The target was the Activator of Hsp90 ATPase homologue 1/2-like C-terminal domain-containing protein from the Terrabacteria group.

Target sequence: MTEPLRLTLDVACPADHAFAVWTSGIGTWWPADHTVTGEDGLDVVLEPRVGGRIFERTSAGIEHVWGEITRWDPPSRLDYLWFLRADRTDATDVSIAFVPVGEGRTRVEITHSGWERLGTRGGAWRDRNHQGWSTLLPHYEAAVG

Starting minibinder: SEEEAAKEAIKEMKKYFRKNAKISLEELKEKVGKDAVEKALEYMDKNPKKFFYPQFYNFLKNQ

A model of the two together, with the target as the first chain:
Amino acid sequence: MTEPLRLTLDVACPADHAFAVWTSGIGTWWPADHTVTGEDGLDVVLEPRVGGRIFERTSAGIEHVWGEITRWDPPSRLDYLWFLRADRTDATDVSIAFVPVGEGRTRVEITHSGWERLGTRGGAWRDRNHQGWSTLLPHYEAAVG
Amino acid sequence: SEEEAAKEAIKEMKKYFRKNAKISLEELKEKVGKDAVEKALEYMDKNPKKFFYPQFYNFLKNQ
């Protein structure tokens, strides 16, 4: 069993703002080099409901789906499948908790799991995703303020 | 270097996804270059700790 990735960051804002920036605000901070197409000015969309998609849309109207929401509990919790392939077969699980920690601050707790479903390649995928998180999260932090 | 060549091939492949969600790996090889694409895929497989966005790689492997 490959152990989950666990990442934590503290942000100086209330939980509802931290949640909103990750969700309705996703297109304001998601970097182009973390996308399928790399198009500047790309639409990045998160549909705010269980069964909603997380996807990119190009200026030509082409959509690439990244994942599907499995838990939608604003402002405290968001869970989604993150597709490593084009469908649910080898999807991993992302869970994000937005925990108030006093004085208008929020702890964002991320767990990325399900690597065992990928068999012997699970460790390599985990390592790639850890690297991906390390370069992604600074953009989120900047957007939160 | 191998890394620079792989990054360039990936950048070129990404351009084709912008207008064609159904482009095949064989079509990408024709448009970008068979050697360049194959070497980029091989480089990604050999370097799991370097950045390669899973969605992009999975998309190619699922075609």

All structures and binding outcomes here came from computational prediction, not from measurement.

## Candidate 1: P48A and F56Y

The binder's loop residue P48 touched the target's A124 and shared a backbone hydrogen bond with R128, while F56 in helix 4 grazed target V36. The pair ranked worse than the start. The model could not place it reliably, so neither swap could be singled out.

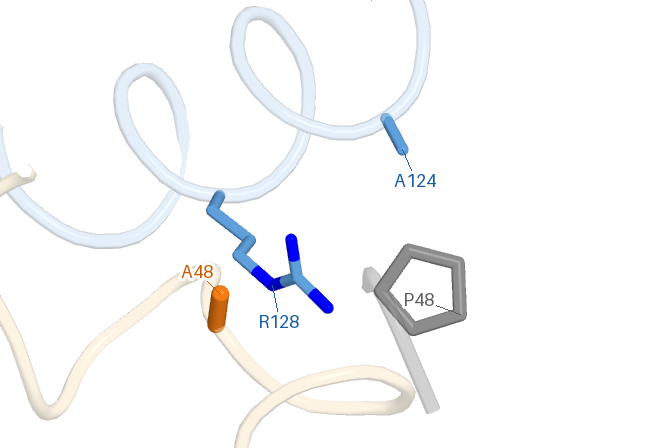
P48A laid onto the earlier pose near A124 and R128, with the old side chain gray, the new one orange and target residues blue. In every panel, a dashed line is a polar contact in that particular model; the discussion ignores those that don't recur across predictions.

## Candidate 2: K14N and N62D

K14, in helix 1, hydrogen-bonded to the backbone of target T35 and lay against V36 and T37. N62, in helix 4, touched target R85. The predicted effect was negative, and the binding mode became uncertain. Asparagine may have been too short to replace lysine, though N62D could also have contributed.

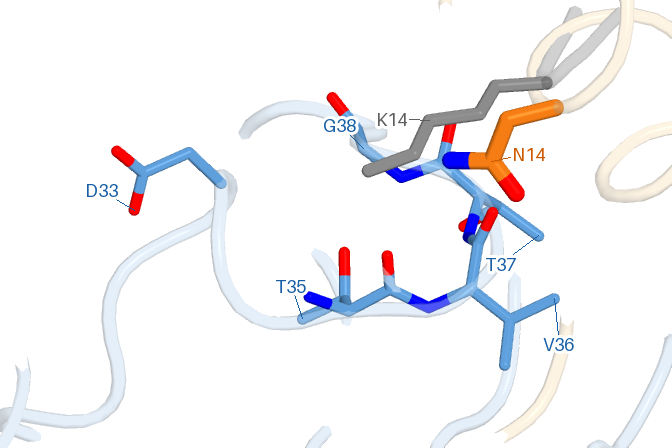
K14N laid onto the earlier pose beside target D33 and T35 to G38.

## Candidate 3: K14R

This swap changed only the lysine bonded to the target's T35 backbone. It ranked far better and became the working design. R14 hydrogen-bonded to the backbones of target A32, T35 and V36, and also to the T35 side chain. Arginine's guanidinium group can donate hydrogen bonds across a broad front, which probably suited this loop's carbonyls.

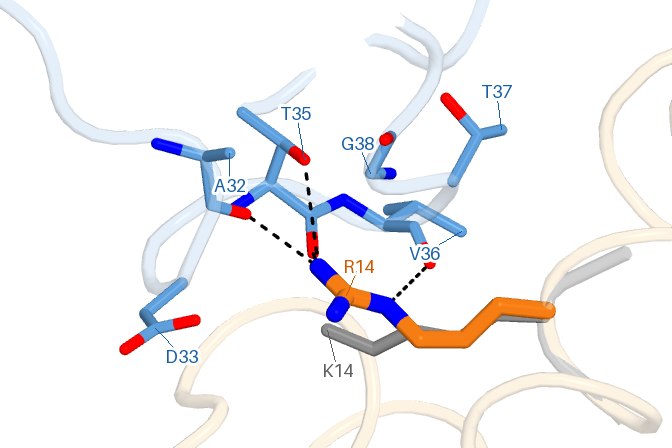
K14R with target A32, D33 and T35 to G38.

## Candidate 4: N20M and Q55P

Loop residue N20 brushed target I62 and H64. Q55, in helix 4, rested against target T35, V36, W66 and W82. The predicted effect was positive, and both swaps joined the working design.

M20 remained peripheral, while P55 met target W30, H34, T35, W66 and W82. R14 also traded its bond to target A32 for one to D33. A compact, nonpolar ring plausibly suited the tryptophans, but proline's share of the gain was not isolated.

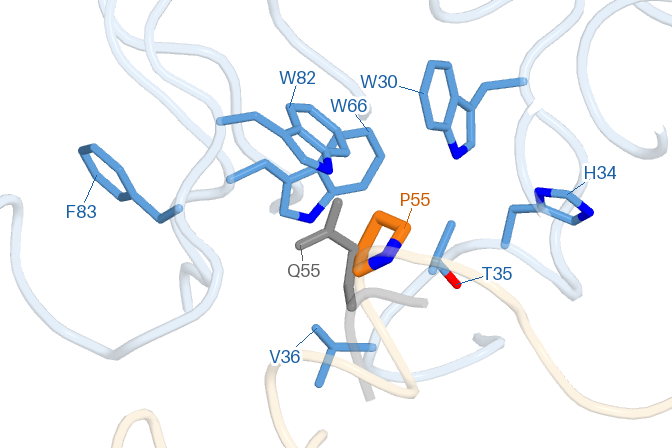
Q55P among target W30, H34, T35, W66 and W82.

## Candidate 5: R18A and F59R

R18, in helix 1, hydrogen-bonded to the backbones of target T37 and G38, touched E39 and bonded to T58 through its own backbone. F59, in helix 4, covered target V36 and H64. This candidate ranked far worse, with no dependable placement. Either losing R18's side-chain bonds or putting a charge beside V36 could have been responsible.

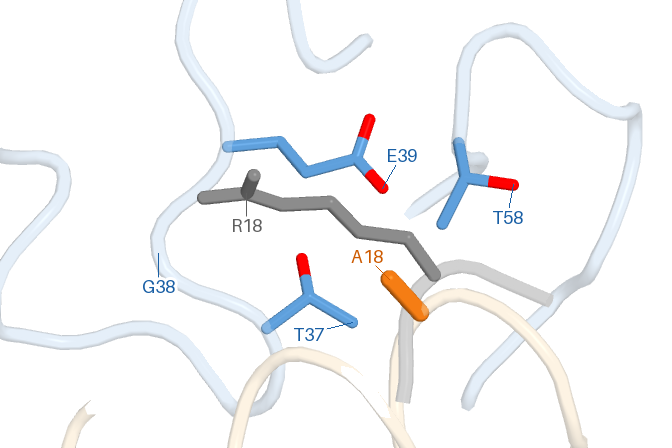
R18A with target T37, G38, E39 and T58.

## Candidate 6: F52D

The loop's F52 lay along the target helix at R128, N129 and G132. On its own, the swap had a negative predicted effect. D52 made only faint contact with target Q131 and G132, suggesting that the ring's broad surface mattered more than an acid near R128.

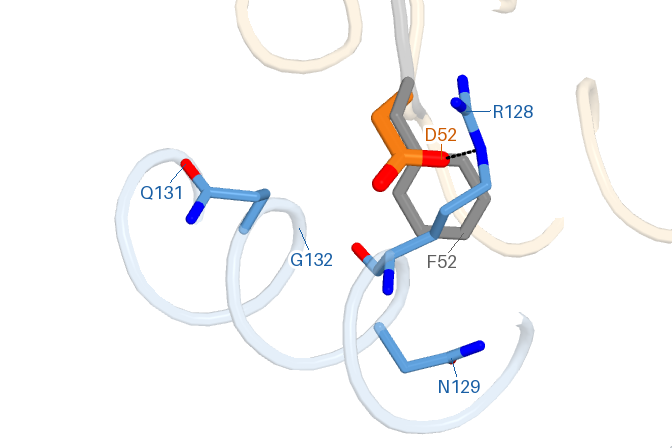
F52D with target R128, N129, Q131 and G132.

## Candidate 7: F17E and F56Y

Both phenylalanines touched target V36, and F17, in helix 1, also hydrogen-bonded through its backbone to target H64. The predicted effect was strongly negative, and the model found no convincing complex. A carboxylate beside valine was a likely liability, although F56Y had now appeared in two losing pairs.

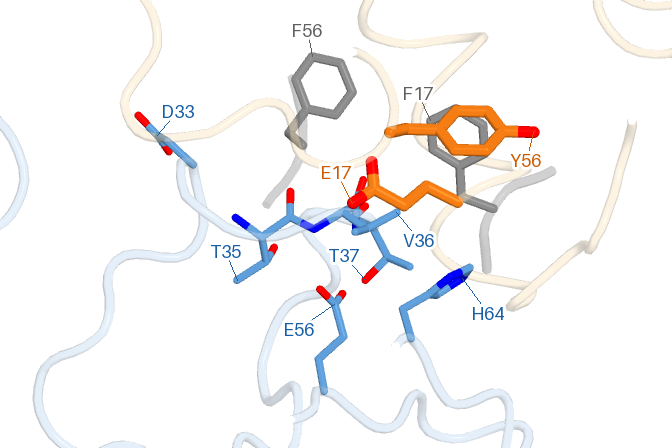
F17E and F56Y laid onto the earlier pose near target V36, T37 and H64.

## Candidate 8: D45E and P48R

D45, in helix 3, made a backbone hydrogen bond to target R128, and P48 lightly touched R128 and Q131. The candidate ranked far worse. E45 formed a salt bridge with R128, but R48 brought a positive charge against that same arginine. Repulsion, or the loss of proline's rigidity, may have outweighed the bridge.

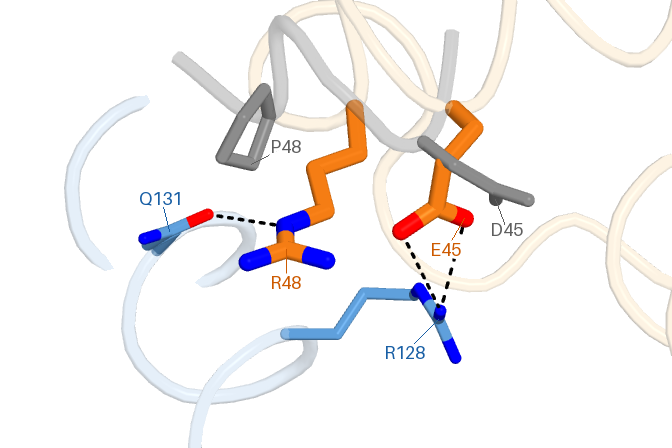
P48R and D45E with target R128 and Q131.

## Candidate 9: R14K and P54Q

R14 bonded to the backbones of target D33, T35 and V36, while the loop's P54 touched target W82 and G132. Together the swaps ranked worse. K14 kept only the T35 bond, Q54 lay against target D33, and F52 lost target N129 and G132. The thinner bonding at position 14 likely contributed, in line with candidate 3.

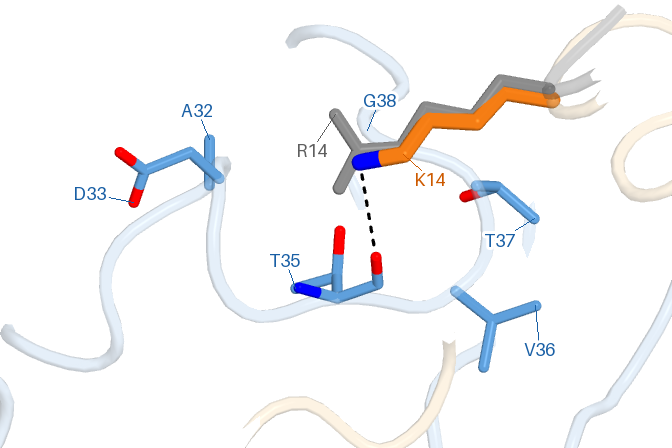
R14K with target A32, D33 and T35 to G38.

## Candidate 10: R14Q and R18S

These two arginines held the backbone of the target loop between D33 and G38. Replacing both had a negative predicted effect. Q14 bonded only to the V36 backbone, and S18 gained a bond to target E39 but lost T37 and G38. The shorter, neutral side chains apparently could not grip as much of the loop.

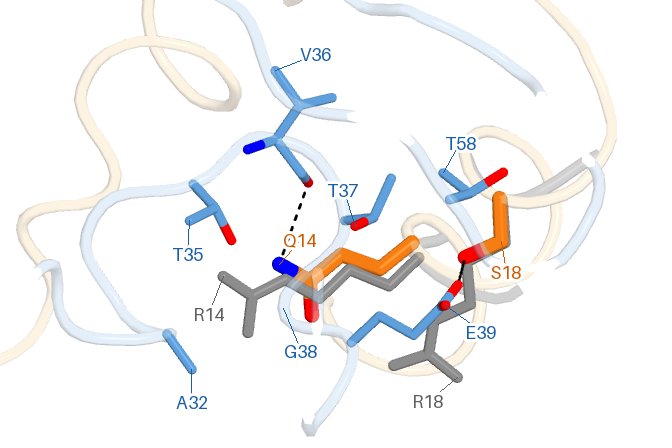
R14Q and R18S with target T35 to E39 and T58.

## Candidate 11: R14S

Here only R14 changed, the residue bonded to target D33, T35 and V36. The result ranked far worse and could not be positioned with confidence. Serine probably lacked the reach and hydrogen-bond donors to span those carbonyls.

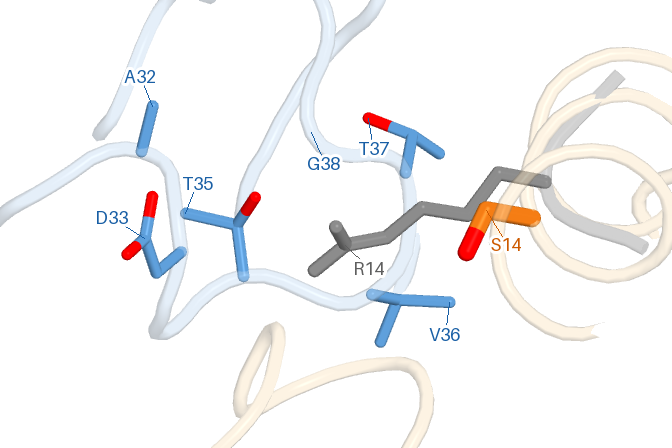
R14S laid onto the earlier pose beside target A32, D33 and T35 to G38.

## Candidate 12: K19Q and F52N

K19, in helix 1, just reached target I62, and F52 covered target R128, N129 and G132. The predicted effect was negative. Q19 stayed marginal, N52 moved to target H34 and T35, and P55 lost those two contacts. Removing the ring may have shifted the binder's loop, but K19Q could have shared the blame.

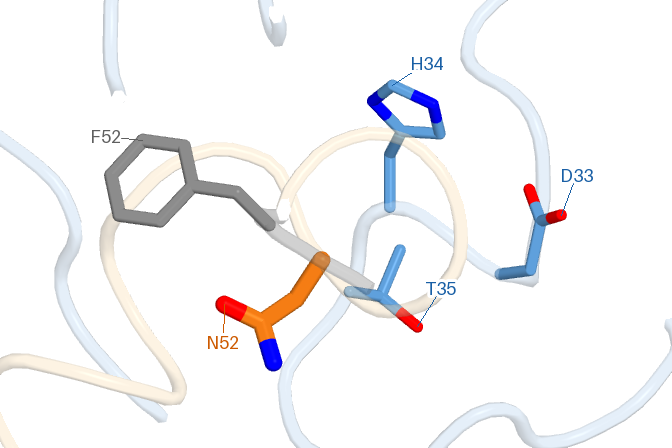
F52N near target D33, H34 and T35, with the old binder laid onto the new pose.

## Candidate 13: F17L and P54N

F17 touched target V36 and bonded through its backbone to H64, while P54 sat against target W82 and G132. This pair ranked better and was carried forward as the working design.

L17 kept the same contacts. N54 hydrogen-bonded to the target's D33 backbone and touched H34. Its neighbor Y53 left D33 and H34, settled among target W30, W82, H112, G132, W133 and L136, and hydrogen-bonded to Y80. Removing proline may have freed the loop to seat tyrosine in this aromatic pocket. However, the pair with P54Q had not improved, and neither swap here was tested alone.

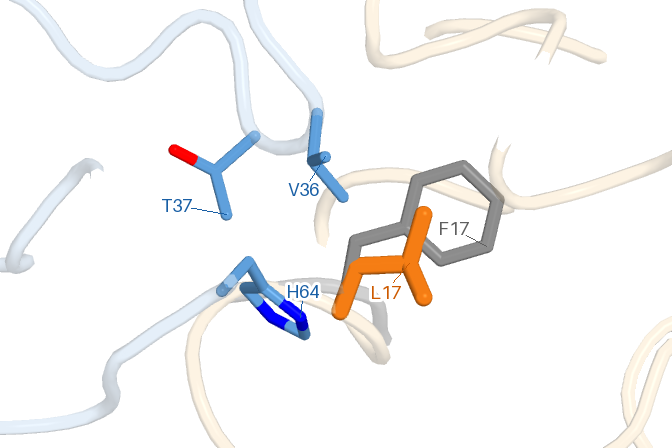
F17L with target V36, T37 and H64.

## Candidate 14: Y53V and P55L

Y53 occupied that pocket, and P55 rested on target W66 and W82. The swaps had a negative predicted effect. V53 touched only target H34, while L55 contacted V36 and W66 but not W82. Vacating the pocket and losing the Y80 bond seemed the likeliest cost, though the two swaps were not separated.

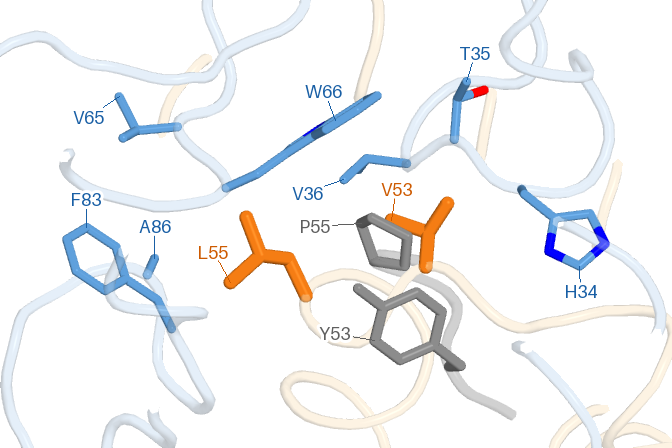
Y53V and P55L near target H34, V36 and W66, with the old binder laid onto the new pose.

## Candidate 15: M20V and F52L

M20 skimmed target I62 and H64, and F52 now lay against target W125, R128 and N129. The candidate ranked far worse. V20 stayed at the edge, L52 retained only R128, and Y53 lost its backbone bond to target N129. Leucine may have been a poor substitute for a flat ring, although M20V was not ruled out.

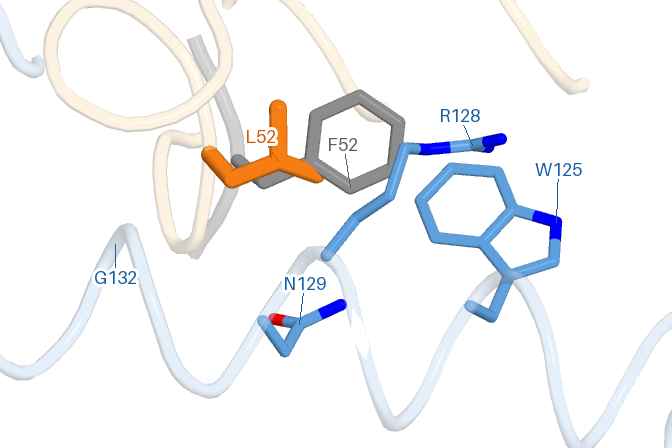
F52L with target W125, R128, N129 and G132.

## Candidate 16: K19E

K19 had only a glancing contact with target I62. The predicted effect of reversing its charge was strongly negative, leaving no trustworthy pose. That small contact did not explain the drop, though longer-range repulsion from the target's acidic residues was possible.

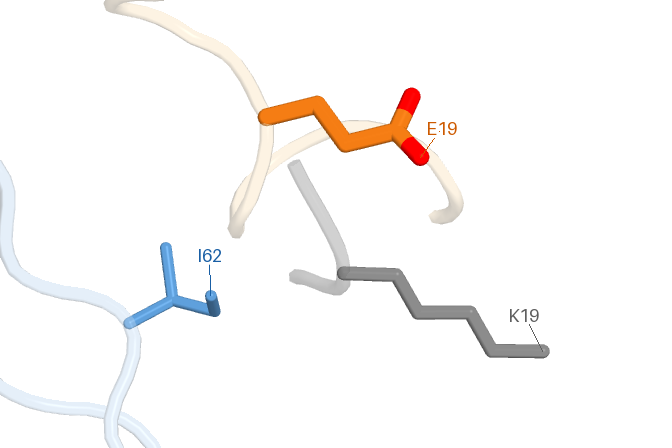
K19E laid onto the earlier pose near target I62.

## Candidate 17: R14H and F52Y

R14 bonded to target D33, T35 and V36, and F52 contacted target W125, R128 and N129. These swaps ranked far worse, and the placement became unreliable. Histidine likely could not reproduce arginine's bonds, so the result said little about tyrosine at position 52.

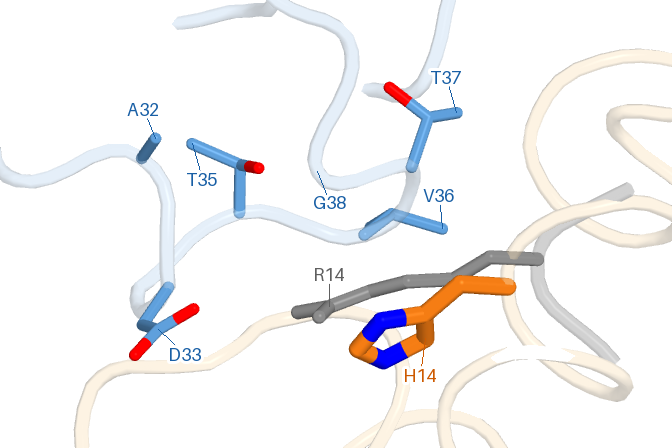
R14H laid onto the earlier pose beside target A32, D33 and T35 to G38.

## Candidate 18: K19Q

This swap put a neutral side chain in place of the lysine grazing target I62. Its predicted effect was strongly negative, again without a settled binding mode. The contacts offered no explanation, but every variant tried at position 19 had removed a positive charge, hinting that the charge mattered.

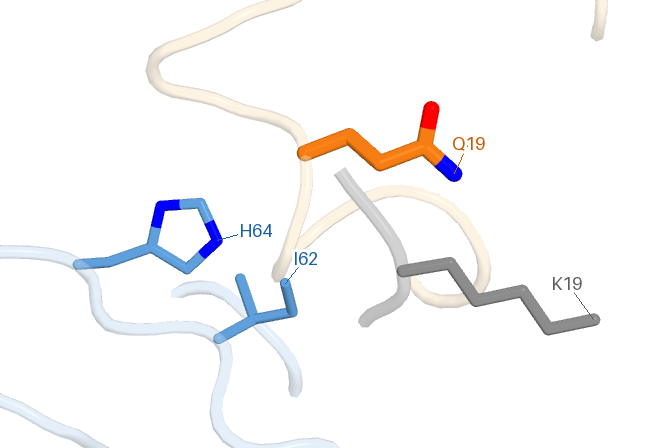
K19Q laid onto the earlier pose near target I62 and H64.

## Candidate 19: L17F and A21P

L17 touched target V36 and bonded through its backbone to H64, while the loop's A21 brushed target I62, E63 and H64. The ranking was essentially unchanged, so the working design stayed. F17 made the same contacts as leucine, and P21 rested on I62. Position 17 seemed to accept either hydrophobic residue, which pointed indirectly to P54N as the useful swap in candidate 13.

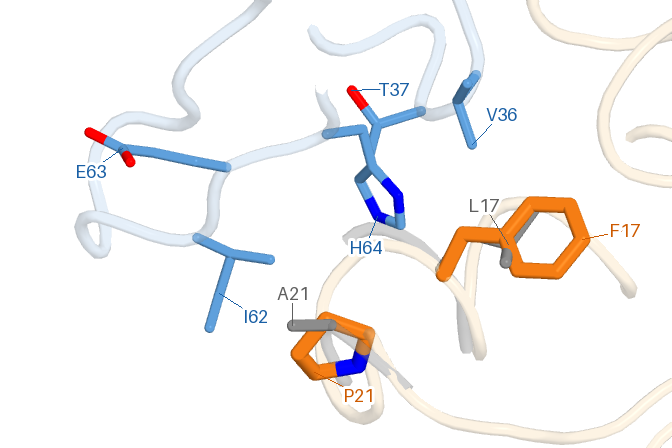
L17F and A21P with target V36, T37 and I62 to H64.

## What the predictions favored

Candidate 13 was the best overall, carrying K14R, F17L, N20M, P54N and Q55P. It ranked far better than the start, and its predicted interface was confident.

Final sequence: SEEEAAKEAIKEMRKYLRKMAKISLEELKEKVGKDAVEKALEYMDKNPKKFFYNPFYNFLKNQ

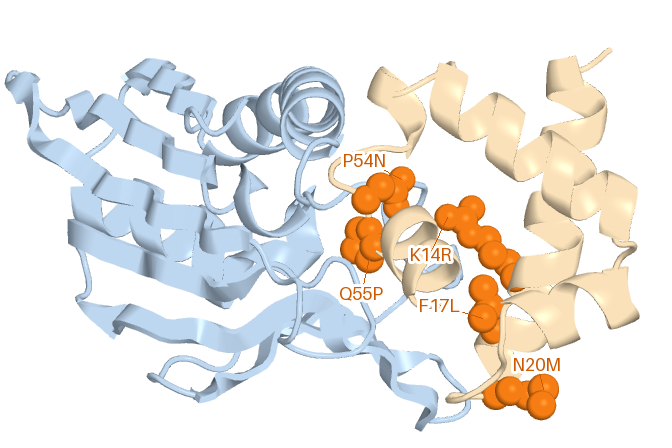
The final complex, with the target pale blue, the binder pale orange and side chains that differ from the start as orange spheres.

The predictions most clearly favored arginine at binder position 14, donating hydrogen bonds to the backbone of the target's D33 to V36 loop. R18 extended that grip to T37. Nonpolar side chains suited target V36, with leucine or phenylalanine at binder position 17 and phenylalanine at 56 and 59, though these were only tested in pairs.

The binder's loop and the start of helix 4 carried the other main patch. The favored arrangement had F52 against the target's W125 to N129 helix, Y53 in the aromatic pocket bonded to Y80, N54 bonded to D33, and P55 against W66 and W82. Of these, only F52 was changed alone.

The predictions argued against shortening R14, putting an acid at position 52, or replacing K19 with glutamate or glutamine, despite its slight contact. On the weaker evidence of paired swaps, they also disfavored shrinking F52 or Y53, placing charges against target V36, and adding a positive charge beside target R128.